Binder mutations against carbon monoxide dehydrogenase from Bacteroidota

Target sequence: MELTGSHVLQAPVQKIWDLILNPEFLAKVTPGISRLEQESGDLYKAIAEIKIGPVHGKFEGSAELTDKVEHESFVLKVTQNSKIGNVEADIKMLMKPTENNETELSFDGVANMSGLLARTGNRVMSGVANTLTKQFFSNFEKELQNH

Starting binder sequence: QIAVVFFIFQFNFFLDLAFEYYKKLKKELRNKGLGSSTVKRIVRSPLRSFISEFFDNFKIFRDDDIIDDILFELEEFVEEEEEEEELQ

Predicted structure:
């Protein structure tokens, strides 16, 4: 599954870099994530909580930042394993300054899924991707005004 | 992008919860002596509602085709697991 897109953010590259690498900021702008806990260096544990009727759960996945080029790019590696399926994703993020002291943030990545997740995951993601992307960038712009 | 990746993450965990919920419901009805096709028919509605509520929590438009696809794949996955267990 390929994950691509771009968005122009109303802040300079240095500010976008500092905020997107801030785990508290990233968790705030990402729908459905409760928190990102730093484990060591650039390795993070992503925590999510689900409540559906009487059923609730809290679960974890791994996120790692690699290949950082300051104020320019990095790679985010995300993994999660469960008894019904596994996911691995690599997303390259690229930042380019634009006119008017703004930043174009671009994404290019691949997500690989297995098990039950693989049977339905691509269709589900295709159905929700636009909504999630809009929520993320709306949250990002709103949170920028707090910094 | 990032939001989509973390949604996949949560969806995978949701599928794990749904898998356990479905198995629990089937076991309760089988313990009451109901036949396999009757159990499958009765469990389908509450399982579908469980799946639908997941998307409601994300404030995503309800898409009945996607929900029914998830339901079908979950039912098939459980049946395949049960068949493998019977071959032991």
């Amino acid at each position: 599954m390929e994950l691509t897109g771009s968005h122009v953010l109303q802040a300079p590259v240095q500010k976008i870099w500092d905020l997107i690498l801030n785990p508290e900021f990233l968790a705030k702008v990402t729908p459905g994530i409760s928190r990102l806990e730093q484990e060591s260096g650039d390795l993070y544990k992503a925590i999510a909580e689900i409540k559906i009727g009487p059923v609730h759960g809290k679960f974890e996945g791994s996120a790692e930042l690699t290949d950082k080029v300051e104020h320019e790019s990095f790679v985010l590696k995300v993994t999660q394993n469960s008894k019904i399926g596994n996911v691995e994703a690599d997303i390259k993020m690229l930042m380019k300054p634009t006119e008017n002291n703004e930043t174009e943030l671009s994404f290019d990545g691949v997500a690989n899924m297995s098990g039950l997740l693989a049977r339905t995951g691509n269709r589900v993601m295709s159905g929700v991707a636009n909504t999630l992307t809009k929520q993320f960038f709306s949250n990002f712009e709103k949170e920028l005004q707090n910094h | 992008q990032i939001a989509v990746v973390f949604f996949i993450f949560q969806f995978n965990f949701f599928l794990d919860l749904a898998f356990e919920y479905y198995k629990k419901l089937k076991k309760e009805l089988r313990n009451k002596g109901l036949g396999s096709s009757t159990v499958k028919r009765i469990v389908r509605s509450p399982l579908r509602s469980f799946i639908s509520e997941f998307f409601d929590n994300f404030k995503i438009f309800r898409d009945d085709d996607i929900i029914d696809d998830i339901l079908f794949e979950l039912e098939e996955f459980v049946e395949e697991e049960e068949e493998e267990e019977e071959l032991q």

All structures and outcomes here are computed, and no effect on binding has been tested experimentally.

Q: The baseline, meaning the best binder so far, is initially the starting sequence. Its L74 only grazes target L116. True or false: L74I is predicted to outperform the baseline.

A: False, the two are predicted to tie, so the baseline stays. I74 also just brushes target L116, and reshaping so marginal a contact probably matters little.

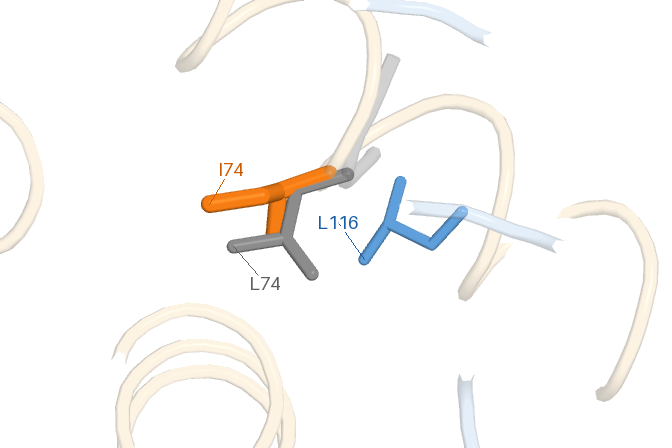
L74I beside target L116, with the old side chain gray, the new one orange and target residues blue. These views use one predicted model apiece and draw its polar contacts as dashes; the description keeps to bonds found in a majority of the models.

Q: Binder F50, in the second helix, rests on target I52 and V55. Up, down or flat: how does F50I affect predicted binding?

A: Flat, and it is not kept. I50 retains both partners and adds target P54, suggesting that this hydrophobic patch accepts a branched side chain as readily as a ring.

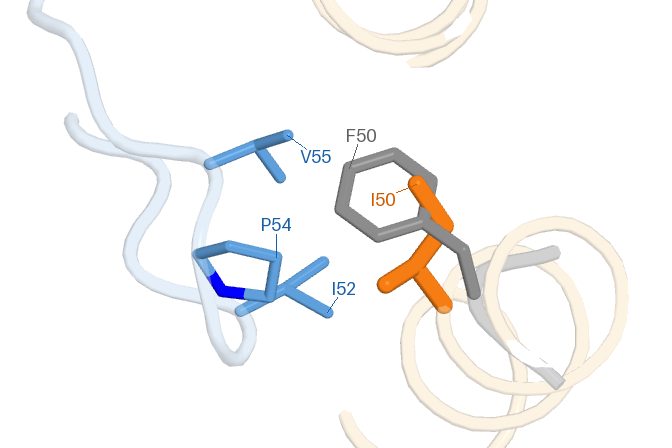
F50I with target I52, P54 and V55.

Q: In the binder's first helix, F14 touches target I52, while L17 touches target I50 and V55. Is F14Y with L17F expected to keep, gain or lose binding?

A: It is likely to lose binding and is set aside. Y14 still meets target I52, but F17 loses target I50. The added bulk may fit poorly, though neither mutation can be blamed alone.

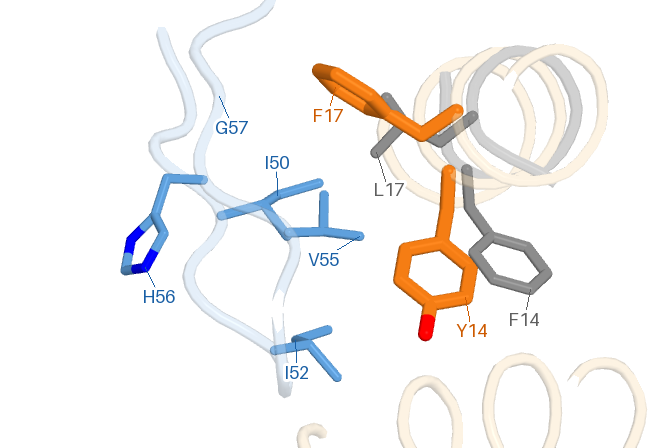
L17F and F14Y with target I50, I52 and V55.

Q: Binder F6 contacts target T30, I33 and A46, and binder F11 contacts target L117, T120 and V124. Binder N12 hydrogen-bonds to target Q80, S82 and the G85 backbone. Should F6Y, F11S and N12R together count as a predicted gain of binding?

A: No, they bring a large predicted loss and are discarded. The binder cannot be placed reliably, so its new contacts are unknown. Adding a hydroxyl among nonpolar groups, removing a ring and replacing a compact amide with a long cation could each contribute.

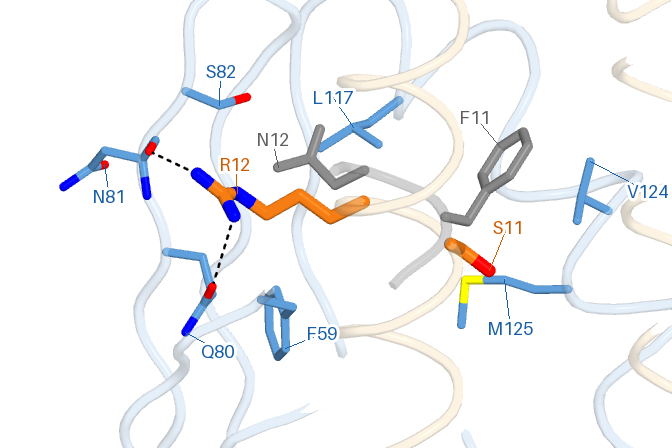
N12R and F11S near target Q80, S82, L117 and V124.

Q: Binder Q1 lies against target F107 and T133, hydrogen-bonding to T133 and the T4 backbone. True or false: Q1S is predicted to outperform the baseline.

A: True, and it becomes the baseline. S1 gives up the bond to target T4 but keeps the other interactions, while binder F6 gains target L76. A shorter polar residue may let the start of the helix settle more comfortably.

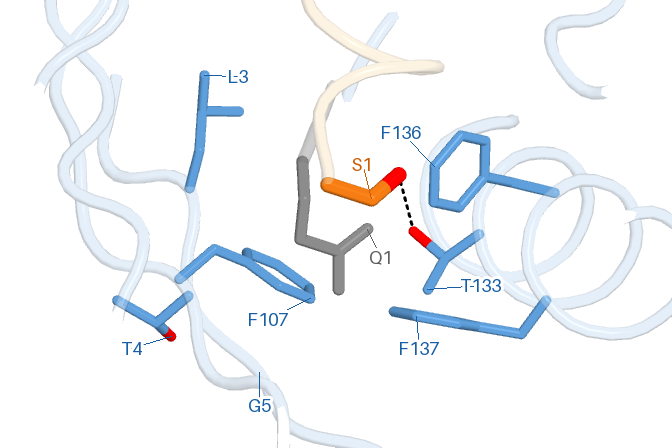
Q1S with target T4, F107 and T133.

Q: Binder I2 nestles among target I20, L26, L76, M93 and F136. Binder F7 covers target V124, M125, V128 and L132, and binder F14 touches target I52. Do I2L, F7M and F14H send predicted binding up, down or leave it flat?

A: Down, so they are dropped. L2 retains only target L26 and L76, M7 only target M125 and L132, and H14 stays on target I52. Poorer filling of the pocket around binder position 2 is plausible, but the effects are not separated.

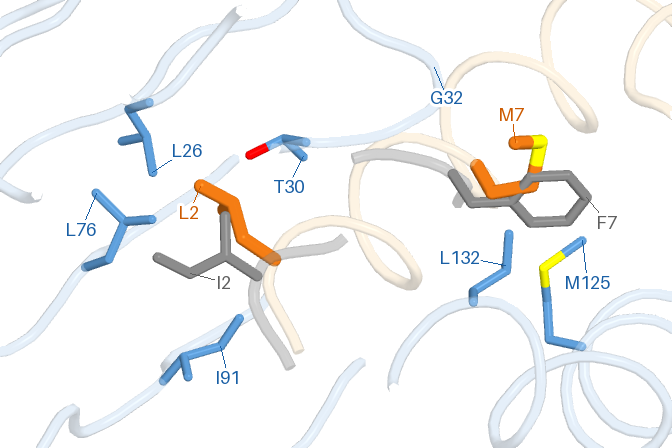
I2L and F7M with target L26, L76, M125 and L132.

Q: Binder Y21 leans on target V55. Is Y21R expected to keep, gain or lose binding?

A: It is likely to keep it, leaving the baseline unchanged. R21 hardly reaches target V55, so the ring's contact seems dispensable.

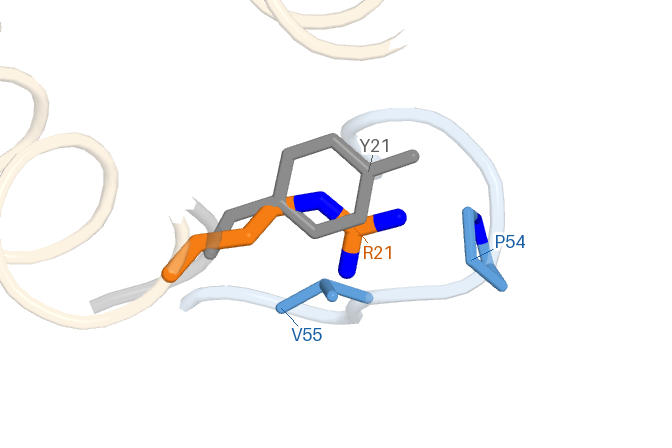
Y21R near target P54 and V55.

Q: Binder Q10 hydrogen-bonds to the backbone of target P31 and touches target G32, A48 and F59. Binder F54 rests on target I52. Is Q10I with F54I a predicted gain of binding?

A: No, it is a predicted loss and is not adopted. I10 keeps the packing, but its side chain cannot hydrogen-bond, and I54 only skims target I52. Either lost interaction could matter.

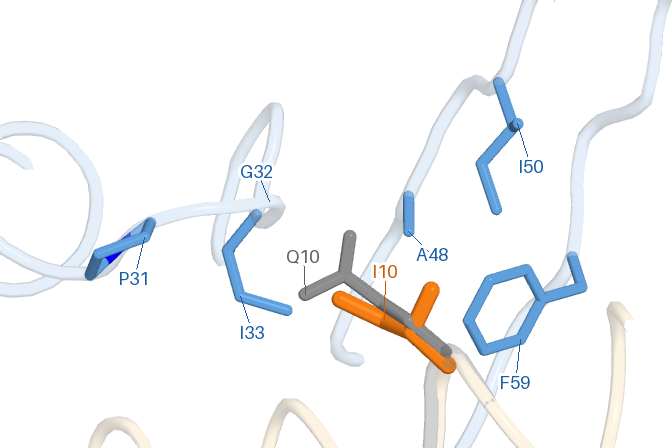
Q10I with target P31, G32, A48 and F59.

Q: Binder F6 now sits among target T30, I33, L36, A46, A63 and L76, while binder F13 lies along target I50, G57, K58 and F59. True or false: F6W with F13V is predicted to beat the baseline.

A: False, it is predicted to underperform and is dropped. W6 hydrogen-bonds to the target G32 backbone but leaves target L36, A63 and L76, and V13 retains only target F59. Tryptophan may be too large for its pocket, valine too small for its surface, or both.

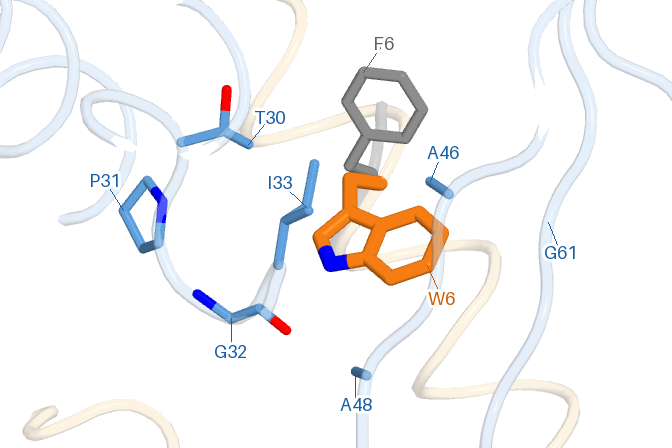
F6W with target T30, G32, I33 and A46.

Q: Binder E20 forms a salt bridge with target K83. Binder D69, in the third helix, forms one with target R123 and hydrogen-bonds to target T120. Up, down or flat: what is predicted for E20D with D69H?

A: Up, and both join the baseline. D20 preserves its salt bridge, while H69 lies against target R123 and hydrogen-bonds to the target R119 backbone. Binder E73 also gains a salt bridge to target R119. This rearrangement may outweigh the lost charge pair, although neither mutation is tested alone.

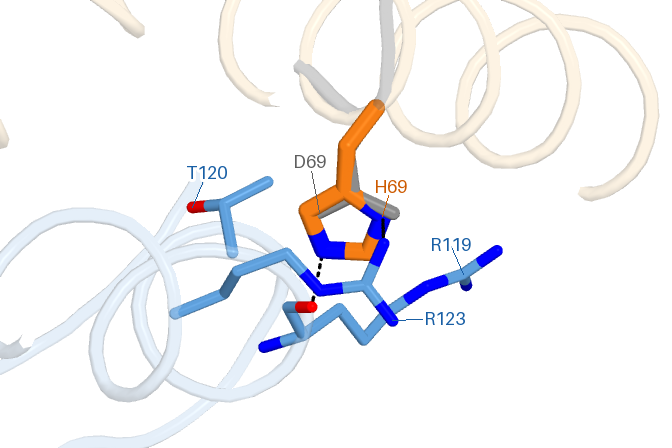
D69H with target R119, T120 and R123.

Q: Binder F7 still covers target V124, M125, V128 and L132. Binder F9 touches target F59, E60, G61 and Q80, bonding to Q80 through the backbone. Is F7N with F9L expected to keep, gain or lose binding?

A: It is likely to keep it, and the baseline stands. N7 retains only target L132 but adds a hydrogen bond to the target P31 backbone. L9 meets target F59, V78 and Q80. The new interactions may offset the missing rings.

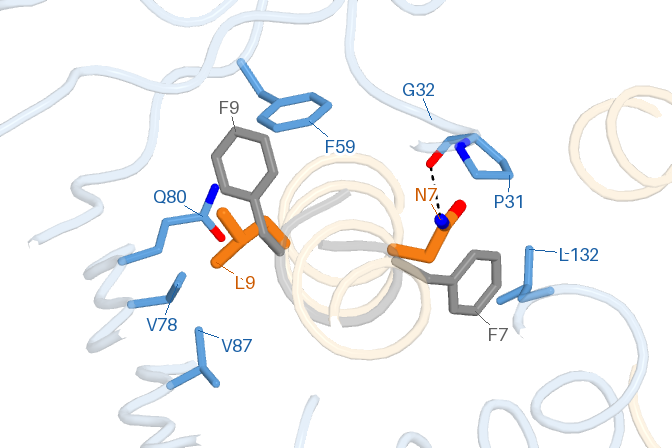
F9L and F7N with target P31, F59, V78 and L132.

Q: Binder F7 occupies that same hydrophobic patch, and binder L15 contacts target I84, L116 and L117. Should F7K with L15M be considered a predicted gain of binding?

A: No, it is predicted to lose binding and is rejected. K7 touches target P31 and L132 without the hydrogen bond asparagine made, and M15 loses target L117. An unpaired charge in nonpolar surroundings could be costly, as could looser packing at binder position 15.

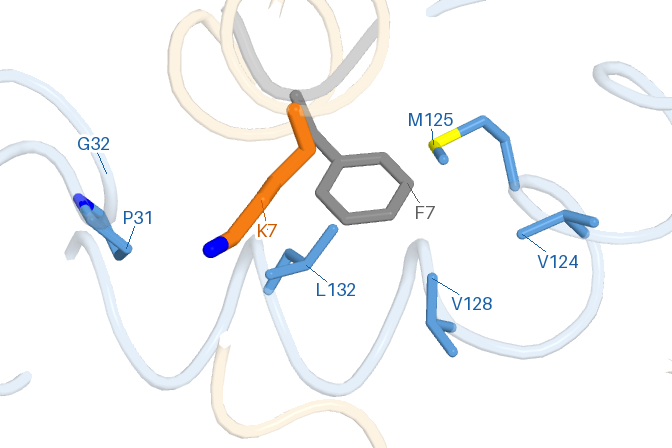
F7K with target P31, V124, M125, V128 and L132.

Q: In the current baseline, binder F13 contacts target F59, E60 and Q80, and binder L74 grazes target L116. True or false: F13S with L74W is predicted to outperform it.

A: False, it is expected to do worse and is not kept. S13 touches target F59 and hydrogen-bonds to target Q80, while W74 makes fuller contact with target L116. As with F13V, shrinking the ring accompanies a loss, which suggests but does not prove that its bulk matters.

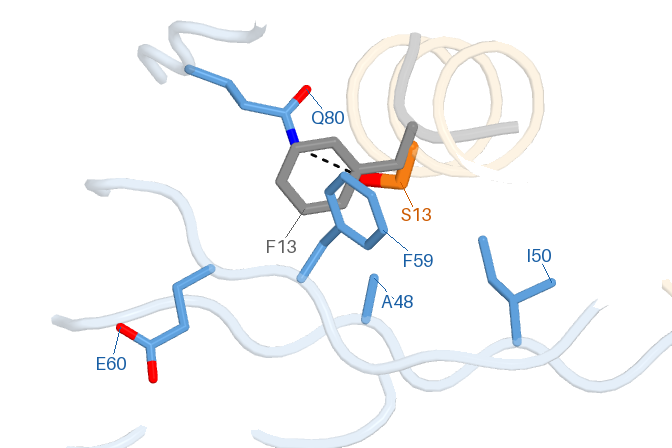
F13S with target F59, E60 and Q80.

Q: Binder F9 lies by target F59, E60, G61 and Q80, binder D16 pairs with target K83, and binder F77 touches target I84, L116 and R119. With F9Y, D16N and F77Y, is predicted binding up, down or flat?

A: Flat, so none is retained. Y9 hydrogen-bonds to the backbones of target S62 and T79, N16 trades its salt bridge for a hydrogen bond to target S82, and Y77 keeps the same partners. The new bonds may merely replace interactions with water.

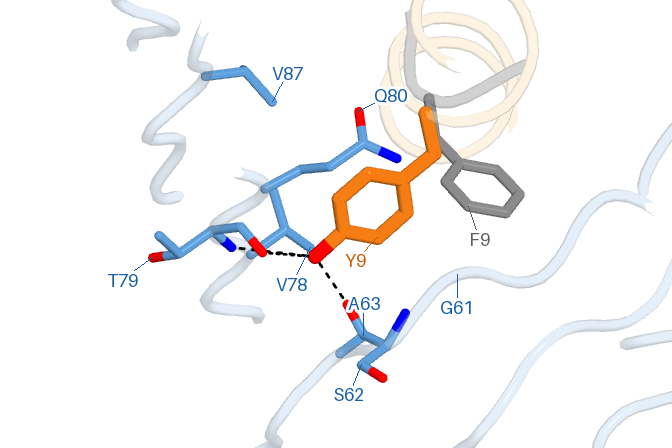
F9Y with target S62, V78, T79 and Q80.

Q: Binder V4 touches target L3, A129 and L132, and binder I60, in a loop, touches target V128 and L132. Is V4E with I60L expected to keep, gain or lose binding?

A: It is likely to gain binding, and both mutations carry forward. Each keeps the old contacts, with E4 adding target M125 and a hydrogen bond to target T133, and L60 adding target T131. Broader coverage of this target helix may explain their joint benefit.

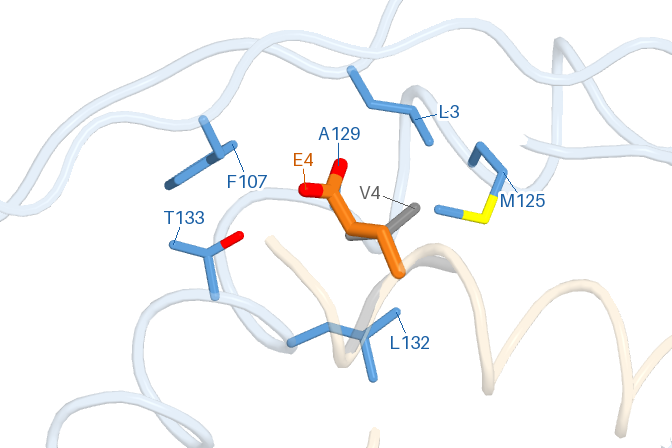
V4E with target L3, M125, A129 and T133.

Q: Binder S1 touches target F107 and hydrogen-bonds to target T133, while binder F9 contacts target F59, G61 and Q80. Does S1M with F9L count as a predicted gain of binding?

A: No, it is predicted to be neutral and is not adopted. M1 reaches target F136 and F137, and L9 reaches target V78 and V87. However, binder positions 1 and 4 both lose their hydrogen bonds to target T133, perhaps cancelling the extra packing.

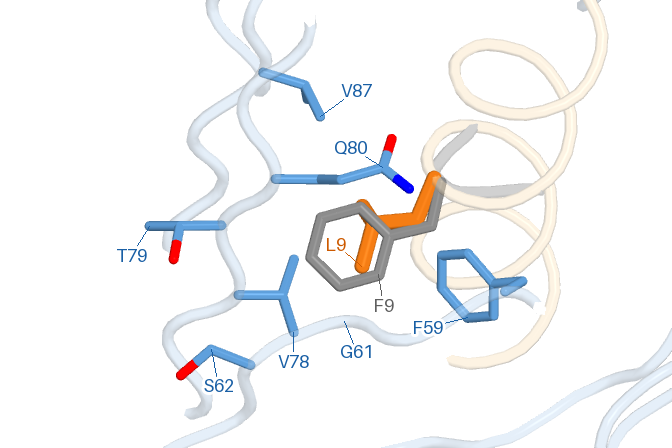
F9L with target F59, V78, Q80 and V87.

Q: Binder D16 touches target I84 and forms a salt bridge with target K83. True or false: D16E is predicted to outperform the baseline.

A: False, a tie is predicted and the baseline holds. E16 rests against target K83 without a salt bridge. Together with the earlier D16N candidate, this suggests that the charge pair contributes little.

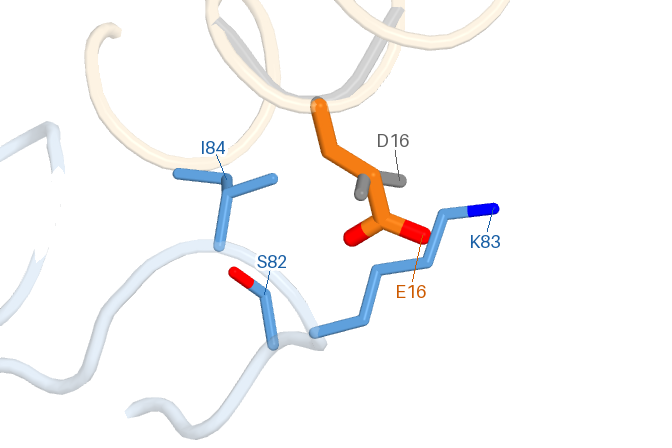
D16E with target S82, K83 and I84.

Q: Binder Q10 hydrogen-bonds to the target P31 backbone and touches target G32 and F59. Binder F19 lies on target K83 and I84. Up, down or flat: what is expected of Q10M with F19Q?

A: Down, and both are discarded. M10 contacts target G32, I33 and A48 with no hydrogen bond, and Q19 retains only target I84. As with Q10I, removing the amide may hurt, but a second mutation again clouds the cause.

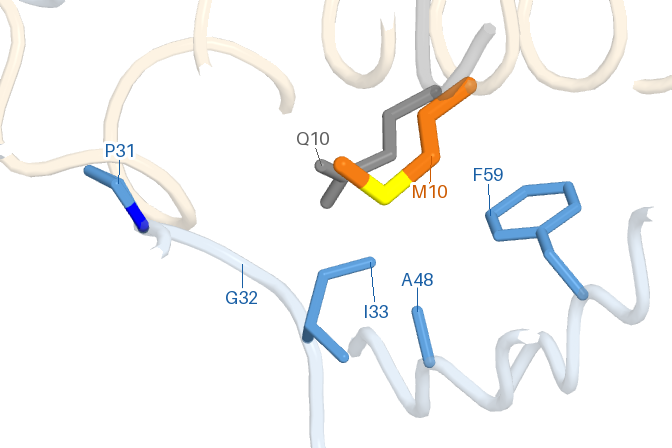
Q10M with target P31, G32, I33 and A48.

Q: Binder I8 contacts target M1, V87, M113, L117 and M125. Binder F9 meets target F59, G61 and Q80, and binder D16 pairs with target K83. Are I8L, F9L and D16E together expected to keep, gain or lose binding?

A: They are likely to gain binding and form the new baseline. L8 retains only target M1 and M125, L9 meets target F59, V78 and V87 but loses the backbone bond to Q80, and E16 rests on target K83. These contacts do not readily explain the gain. D16E alone and the earlier F9L pairs were neutral, so I8L or the combination may be responsible.

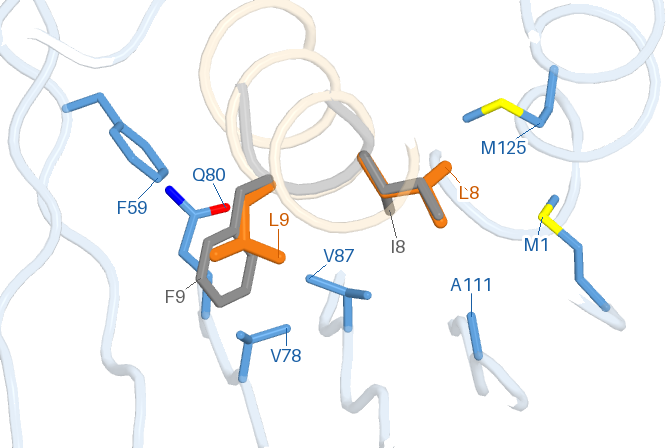
F9L and I8L with target M1, F59, V78, V87 and M125.

This candidate is the best overall, carrying Q1S, V4E, I8L, F9L, D16E, E20D, I60L and D69H. It is predicted to bind far better than the starting design, with a confidently modelled interface.

Final binder sequence: SIAEVFFLLQFNFFLELAFDYYKKLKKELRNKGLGSSTVKRIVRSPLRSFISEFFDNFKLFRDDDIIDHILFELEEFVEEEEEEEELQ

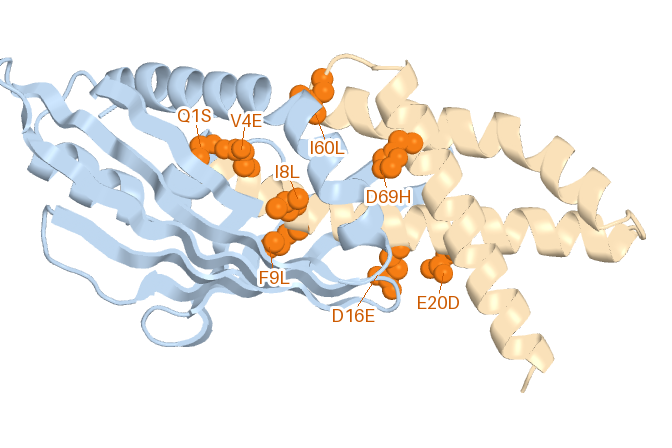
The final complex, with the target pale blue, the binder pale orange and side chains that differ from the start as orange spheres.

The predictions favor a largely hydrophobic first helix as the core of the interface. Binder I2 and F6 fill pockets around target L26, I33 and L76, binder F11 and L15 cover target L117, and binder F13 and L17 lie on target I50. Leucines suit binder positions 8, 9 and 60.

Among polar residues, the predictions favor serine and glutamate at binder positions 1 and 4, bonding to target T133, and amides at 10 and 12, bonding to target P31, Q80 and G85. They also favor aspartate at binder position 20 facing target K83, together with histidine at 69 beside target R119 and R123. Binder positions 16, 21 and 50 appear tolerant.

The predictions discourage enlarging binder F6 or L17, shrinking F11 or F13, replacing the amides at 10 and 12, and placing lysine at 7, although each warning comes from mutations tried in combination.